User: The target is a leucine-rich repeat-containing domain protein from Spirurina.

Target sequence: MQHLTMLTELDLSYNAIENLDSWHTKLGNVKQLHLAGNKISSLNGLHKLYSLEFLDVRDNNVSSPEDIKSVGSLPCLDHLILRGNPIRHVIEYRTKVLEHFGERAVEVCLSSSMKDFCLN

Starting binder: LDLSLAISVSDDFKRAVLEMADGTELTMRRIAILNPDDPERRIYRYRAELPDGADFYVGLRLGPDAQELRAQ

This is the structural model for those sequences.
């Protein structure tokens, strides 16, 4: 058995995952992370995934822009999918999420469905 | 479901092991290889049955260097 230090894409969609707390120690080279259809409420476990470029958390339990704060510091993240999360009910949630990215906000596509807020 | 995401694969890529948050191991079997002839697009898909009977699926794309070393 070998540890996957060269893993670039990880798909854990539709698996009832709730907790991401230990993920930063193992996924340092991952560029694309698919977590659709889980039970995730906070993305704080992802704060050190410095290679991450694409994050799909559609159909989860993210309810507040503060739950996205940790991924706003990621230097390479340019695509974030939040469709089907309770956060869609927060007034101006897209602006509030993008504020966490600072100057990089112009580089980030914050997608909902293909027919929603960001169709890059 | 709590995972620590320590992921290991066998040398032939037919099995994968994920570490659960409590330190126990979830052994998975490969069920598909997507784009098998293209190392840049190749995805290995694995399945396990969880203790409660539910199916658990993982898709993995490895970097080209890891694929090249193991394909020989």
């Amino acid at each position: 058995m070998q540890h996957l230090t060269m893993l670039t894409e990880l798909d854990l969609s539709y698996n009832a995952i709730e907790n991401l707390d230990s993920w930063h120690t193992k996924l340092g080279n991952v560029k694309q992370l698919h977590l659709a259809g889980n039970k995730i409420s906070s993305l704080n476990g992802l704060h050190k995934l410095y290679s991450l470029e694409f994050l799909d958390v559609r159909d989860n339990n993210v309810s507040s822009p503060e739950d996205i704060k940790s991924v706003g510091s990621l230097p390479c993240l340019d695509h974030l999918i939040l469709r089907g999360n309770p956060i869609r009910h927060v007034i101006e949630y897209r602006t509030k999420v993008l504020e966490h990215f600072g100057e990089r906000a112009v580089e980030v596509c914050l997608s909902s469905s293909m027919k929603d807020f960001c169709l890059n | 479901l709590d995972l620590s995401l320590a992921i290991s694969v066998s040398d032939d890529f037919k099995r994968a092991v994920l570490e659960m948050a409590d330190g126990t191991e979830l052994t998975m079997r490969r069920i598909a290889i997507l784009n098998p002839d293209d190392p840049e697009r190749r995805i290995y898909r694995y399945r396990a049955e969880l203790p409660d009977g539910a199916d658990f699926y993982v898709g993995l794309r490895l970097g080209p260097d890891a694929q090249e070393l193991r394909a020989q």

All structures and effects on binding here are a prediction model's presumably reasonable guesses, not measurements.

What do the binder replacements I7E and D65N do in the first round?

Model: The variant underperforms its parent, the starting design, in silico. In the binder's first strand, I7 hydrogen-bonds backbone to backbone with target L4 and rests against target L4 and L10. E7 keeps only the side-chain contact with L4, and a charge probably suits these leucines poorly. In the helix, N65 loses D65's contact with target M6, so either replacement may contribute. Both are dropped.

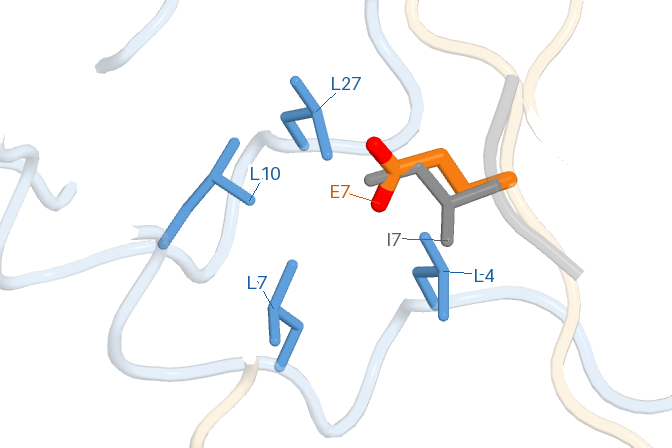
I7E near target L4, L7, L10 and L27, with the old side chain gray, the new one orange and target residues blue. Each close-up shows one of several predicted models, with close polar atoms joined by dashes; the discussion ignores those that don't recur across predictions.

User: What about S8A, L60I and R70L?

Model: The result is level with the parent in silico, so the parent stays. A8 gives up serine's hydrogen bond to target H3 but lies against H3 and M1. I60, in the fifth strand, keeps the hydrophobic contact with target L7, and L70, in the helix, settles against target Q2, which R70 only grazes. Small gains and losses may cancel.

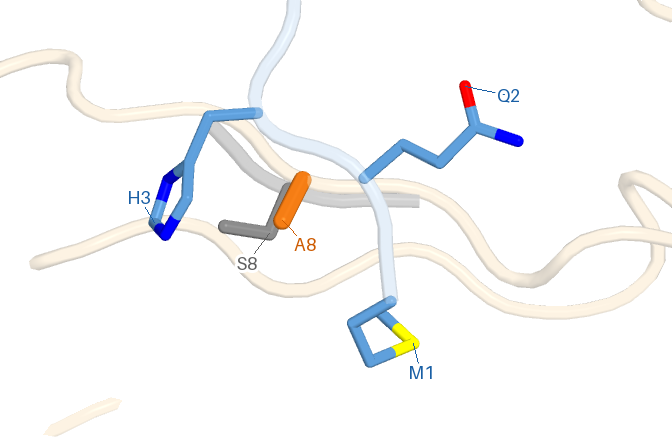
S8A beside target M1, Q2 and H3.

User: And S4A, I7Q, F13M and Y57A?

Model: This set underperforms in silico and is discarded. Q7 loses isoleucine's contacts with target L4 and L10, and only brushes M1 and H3. Loop residues 4 and 13 lose faint contacts, while A57 keeps the backbone hydrogen bond to target N15. As in round 1, a polar residue at 7 accompanies the loss of binder L62's contact with target L4, making I7Q the likeliest cause.

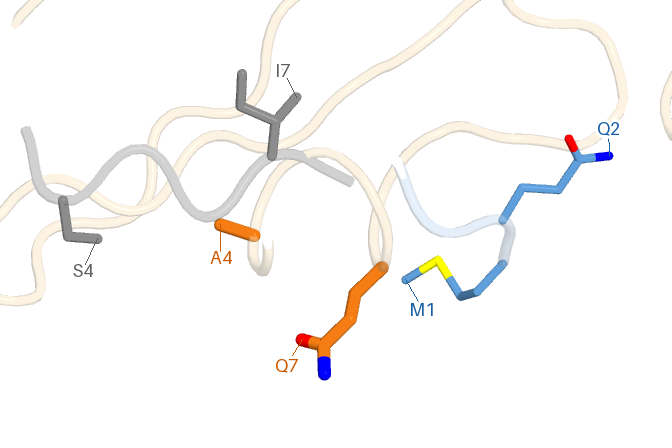
I7Q and S4A with target M1 and Q2, the old binder laid onto the new pose.

User: How do L1V, S8Y, F56Y and G63Y fare?

Model: They underperform by a wide margin in silico, and the parent is kept. The variant has no reliable placement, so only the old contacts offer clues. Binder L1 touches target I17, S8 meets target M1 and H3, F56 covers target L12 and N15, and G63 pairs with target M6's backbone. The tyrosines may crowd these sites, but none can be singled out.

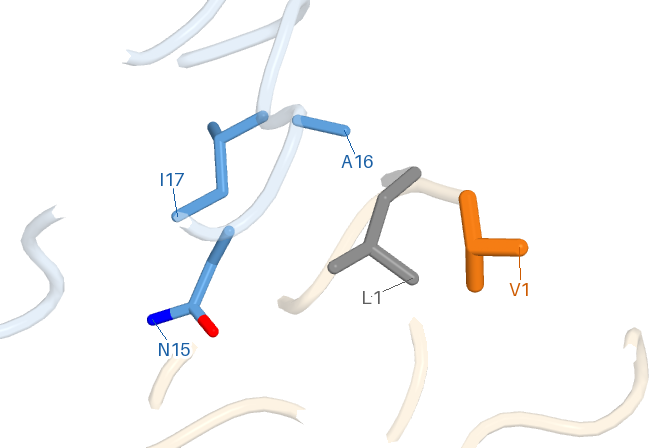
L1V near target N15, A16 and I17, the variant laid onto the parent's pose.

User: What happens with L5V and L60V?

Model: In silico the pair matches the parent, which remains in place. Binder L5, in the first strand, reaches target L10, L12, W23 and L27, whereas the shorter valine reaches only W23 and L27. V60 still meets target L7. Both positions seem to tolerate a smaller hydrophobic side chain.

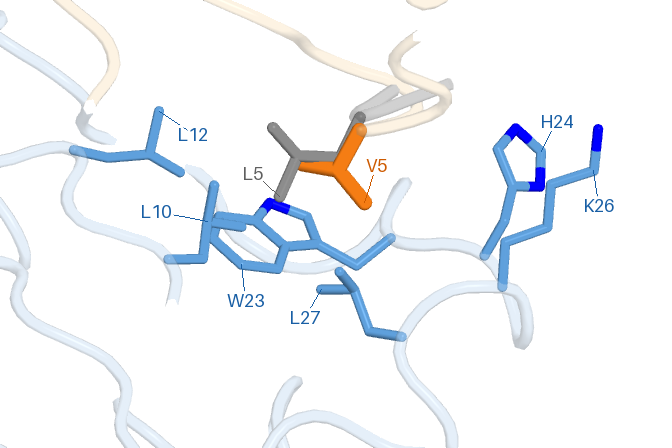
L5V among target L10, L12, W23, H24, K26 and L27.

User: What comes of S4N, A6Q and I43T?

Model: Performance in silico is essentially unchanged, and nothing is carried forward. N4 gains a backbone hydrogen bond to target K26, and Q6 leans on that lysine as A6 does. In the fourth strand, T43 loses a faint contact with target E9. Binder R45 gains a salt bridge to target D11, but binder L5 leaves target L12, perhaps offsetting the gains.

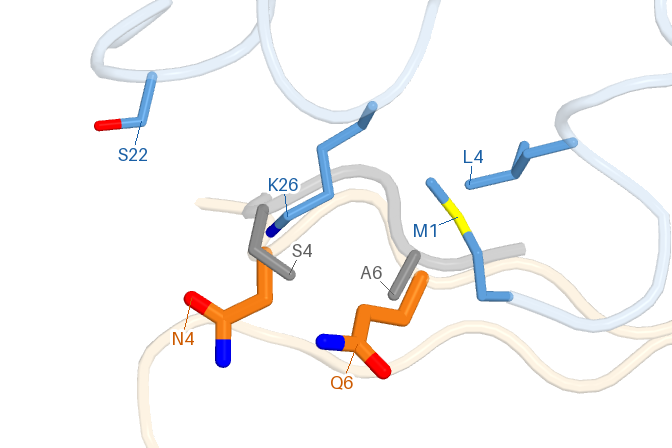
S4N and A6Q with target M1, L4, S22 and K26.

User: And S8L with R70H?

Model: These tie with the parent in silico and are not kept. Binder L8 trades the hydrogen bond to target H3 for contact along M1, Q2 and H3, while H70 makes no lasting contact. As in round 2, the serine's hydrogen bond looks dispensable.

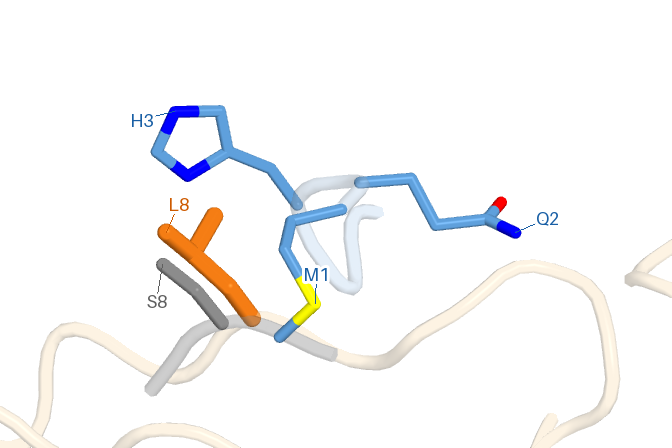
S8L against target M1, Q2 and H3.

User: What about L1F, A6T, S10D and R61L?

Model: The combination underperforms in silico, so the parent stands. In the fifth strand, R61 forms a salt bridge with target E9 and backbone hydrogen bonds with T8 and E9. Leucine stays against E9 and keeps that backbone bond, but loses the charge pairing and the bonds to T8. F1 leaves target I17, as does binder L3. T6 hydrogen-bonds to target K26, and D10 remains peripheral. The losses around positions 1 and 61 are both plausible causes.

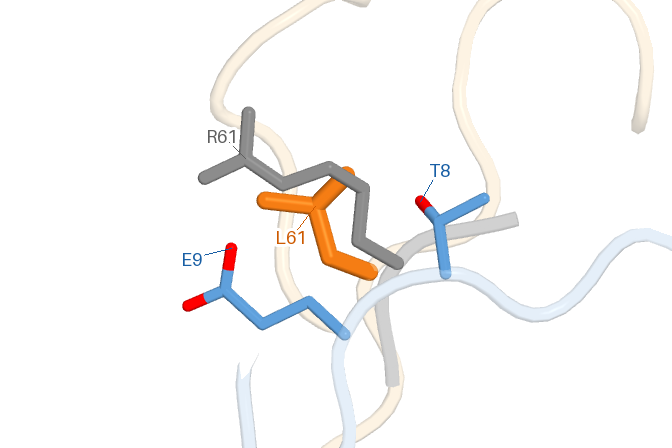
R61L next to target T8 and E9.

User: How do D2N, L5Y, L60W and R61H do?

Model: In silico they underperform severely and are set aside, with no dependable pose to inspect. In the parent, binder D2 touches target N19, L5 and L60 meet hydrophobic target residues, and R61 pairs with target E9. Large aromatics may not fit at 5 and 60, and histidine is a shorter, mostly neutral substitute for arginine, but these effects cannot be separated.

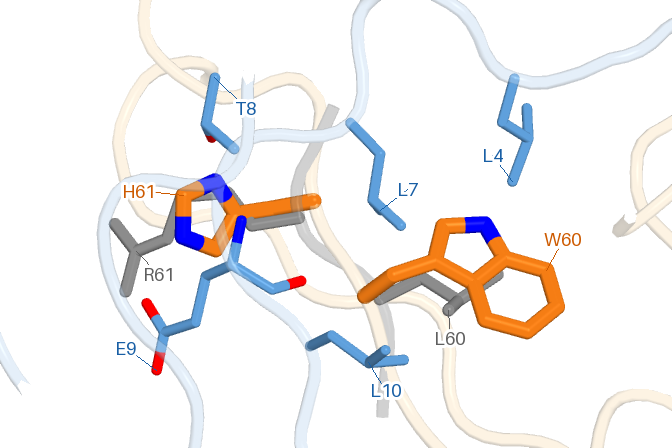
R61H and L60W with target L4, L7, T8, E9 and L10, the variant laid onto the parent's pose.

User: What do I43Y and Y57F change?

Model: The variant is on a par with the parent in silico and does not replace it. Y43 hydrogen-bonds to target D11, where I43 merely skims target E9, while binder S8 loses its bond to target H3. F57, in the fifth strand, keeps the bond to target N15. That bond uses the binder's backbone, which presumably makes the tyrosine hydroxyl unnecessary.

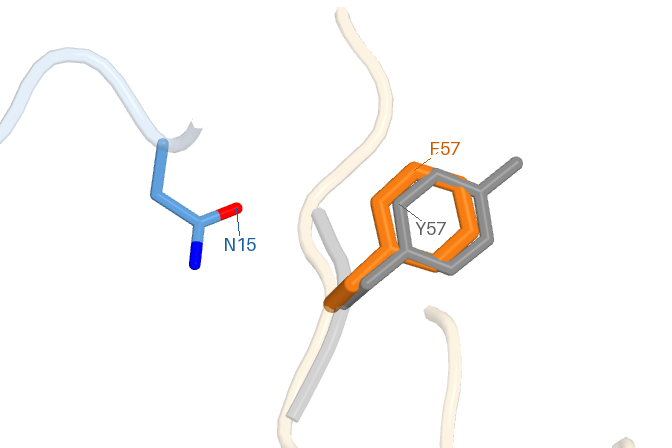
Y57F beside target N15.

User: And L1Q, F56L, G59D and Q67R?

Model: This group heavily underperforms in silico and is dropped. Its pose is too uncertain to read. The replacements put a polar residue where binder L1 meets target I17 and remove the ring covering target L12. They also add an acid at G59, whose backbone pairs with target D11, so charge repulsion is one possibility. Q67, in the helix, has no persistent contact to lose.

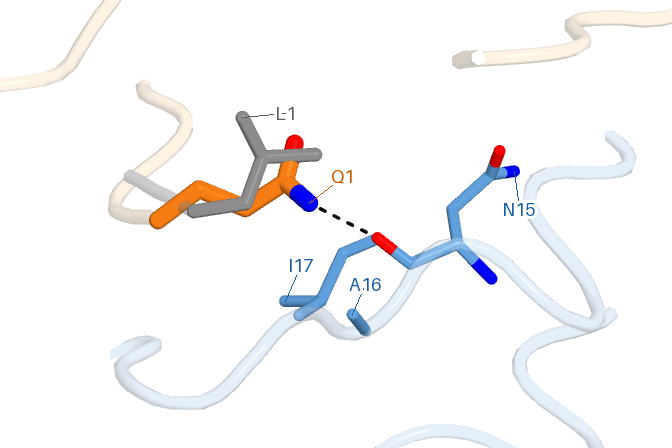
L1Q near target N15, A16 and I17.

User: What about L1I, I7S, L62A and G63N?

Model: The variant underperforms sharply in silico, leaving the parent in place, and the model cannot position it with confidence. In the parent, binder I7 and loop residue L62 both meet target L4, with L62 also reaching target L7. Shrinking both probably strips hydrophobic cover from this patch, though the changes opposite target I17 and M6 may matter too.

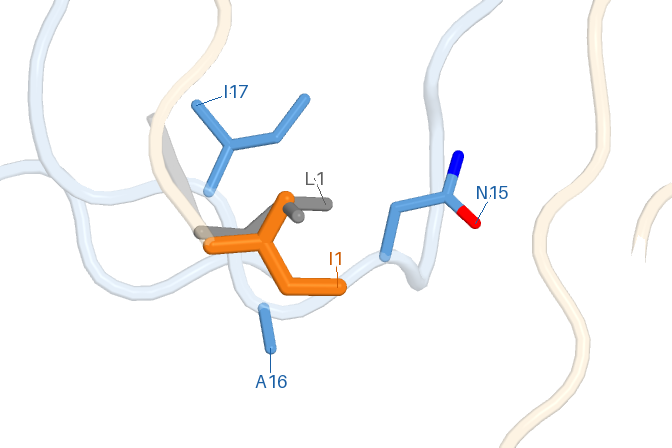
L1I near target N15, A16 and I17, the variant laid onto the parent's pose.

User: How does R15P with Y57F turn out?

Model: It underperforms greatly in silico, has no trustworthy pose and is not kept. Y57F is tolerated in round 10, so suspicion falls on R15P. Binder R15 hardly reaches target M1, but it sits in the second strand, where proline's rigid ring and missing amide hydrogen could disrupt the binder's own sheet.

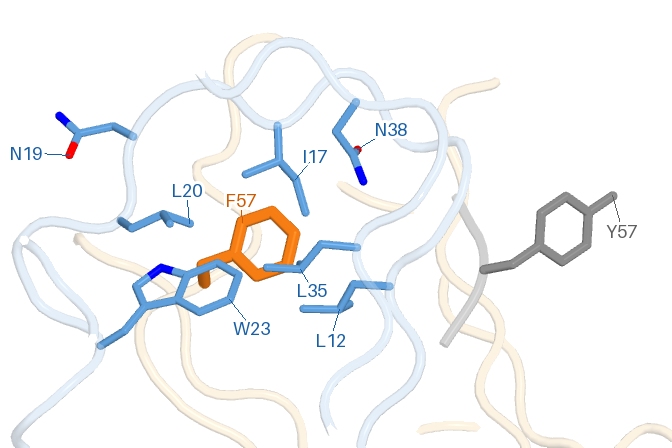
Y57F with target L12, I17, N19, L20, W23, L35 and N38, the variant laid onto the parent's pose.

User: And S8A with L60K?

Model: The pair underperforms in silico and is discarded, with its placement unresolved. S8A, opposite target M1 and H3, is tolerated in round 2, which points to L60K. Leucine, isoleucine and valine at 60 all meet target L7, and a charged lysine probably suits that hydrophobic contact poorly.

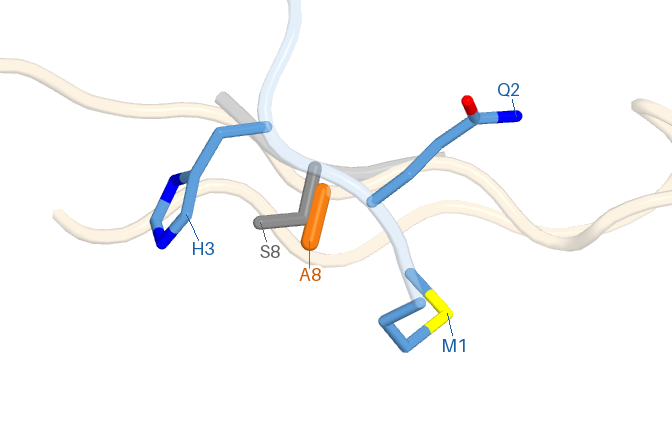
S8A beside target M1, Q2 and H3, the variant laid onto the parent's pose.

User: What do A6E, I43R, L60I and G63P do?

Model: Together they outperform the parent in silico, and this variant becomes the new parent. E6 adds a salt bridge to target K26, and R43 turns a faint contact with target E9 into another. I60 stays against target L7. P63 gives up glycine's backbone bond to target M6 but nestles against M6 and T8, while binder I7 loses its side-chain contact with target L4. Charge complementarity is an appealing explanation, though no replacement is tested alone.

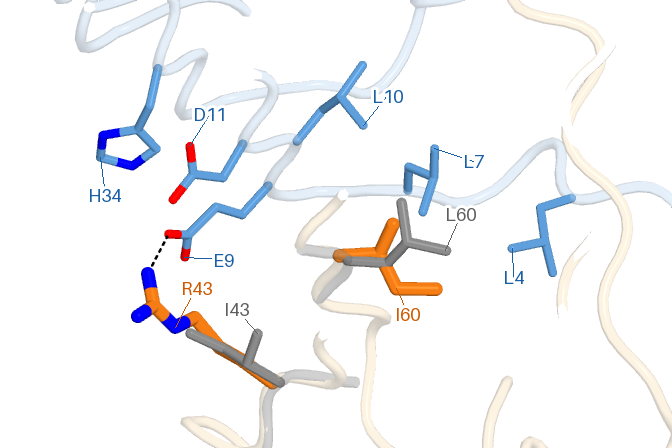
L60I and I43R with target L4, L7, E9, L10, D11 and H34.

User: What about V17A, A48G and V58L on that parent?

Model: This variant outperforms it in silico and takes over as parent. The replaced residues' contacts do not explain why: A17, in the second strand, and L58, in the fifth, touch target M1 and L12 more lightly than the valines do, and position 48 has no stable contact. A subtle shift in fit may help, since binder L1, S4 and S8 gain contacts with target N15, K26 and Q2, respectively.

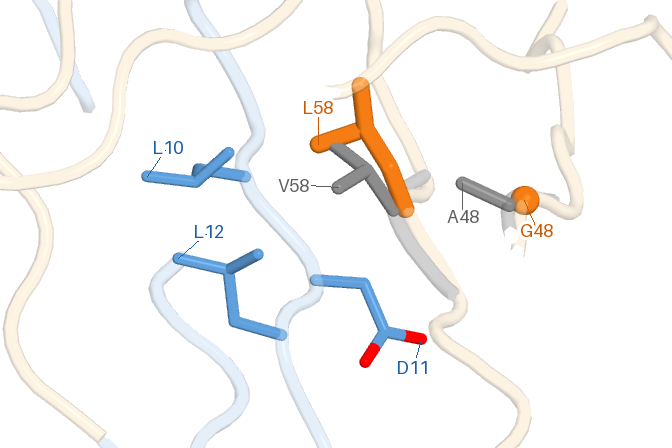
V58L and A48G with target L10, D11 and L12.

User: And S10D with R70L?

Model: In silico the pair outperforms the parent and is carried forward. D10, like S10, only skims target M1. In this parent R70 hydrogen-bonds to target Q2 and lies against it, and L70 keeps that close contact with a backbone hydrogen bond. So small a change does not clearly explain the gain. Both replacements appear earlier in sets that bring no improvement, so context may matter.

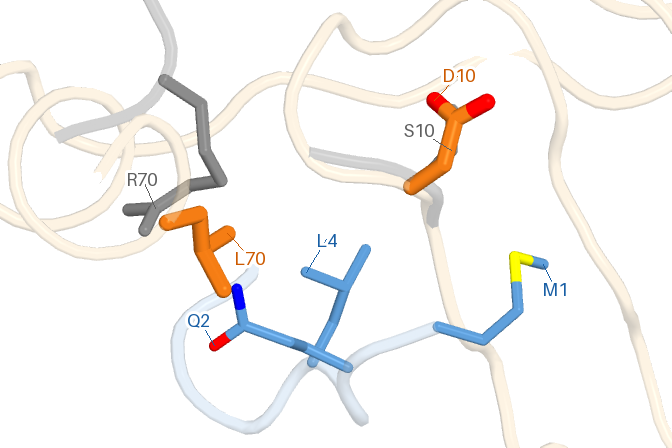
R70L and S10D with target M1, Q2 and L4, the old binder laid onto the new pose.

User: Which design is best overall, and what does this target want from a binder?

Model: The round 17 design, which keeps the replacements from rounds 15, 16 and 17, far outperforms the start in silico and has a confidently predicted interface.

Final binder: LDLSLEISVDDDFKRAALEMADGTELTMRRIAILNPDDPERRRYRYRGELPDGADFYLGIRLPPDAQELLAQ

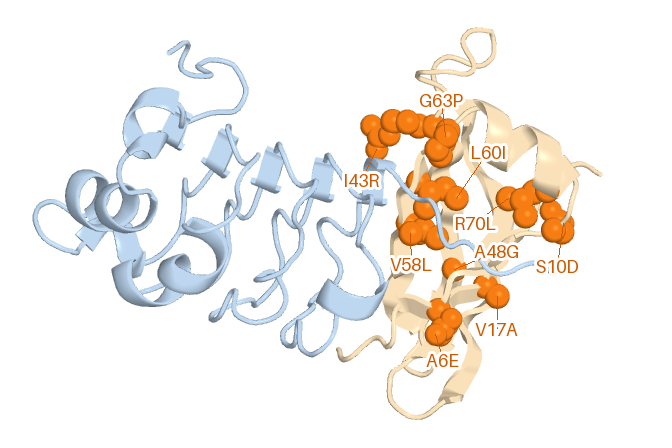
The final complex, target pale blue and binder pale orange, with side chains that differ from the start as orange spheres.

The predictions favor a binder whose first and fifth strands form backbone hydrogen bonds with the target: I7 and V9 with target L4 and Q2, and Y57, G59 and R61 with target N15, D11, T8 and E9.

Around these, they favor hydrophobic side chains. Binder L1 and L3 cover target I17, L5 meets target W23 and L27, F56 and L58 cover target L12, and I60 and L62 meet target L7. P63 fits against target M6 and T8, and L70 against target Q2. Charges are favored where they have partners, with E6 opposite target K26 and R43 and R61 opposite target E9. Position 8 accepts serine, alanine or leucine.

The predictions disfavor polar residues at 7, lysine at 60 and proline at 15. Large aromatics at 5 or 60, an acid at 59, a small residue at 62 and the loss of R61 also look risky, although each appears only alongside other replacements.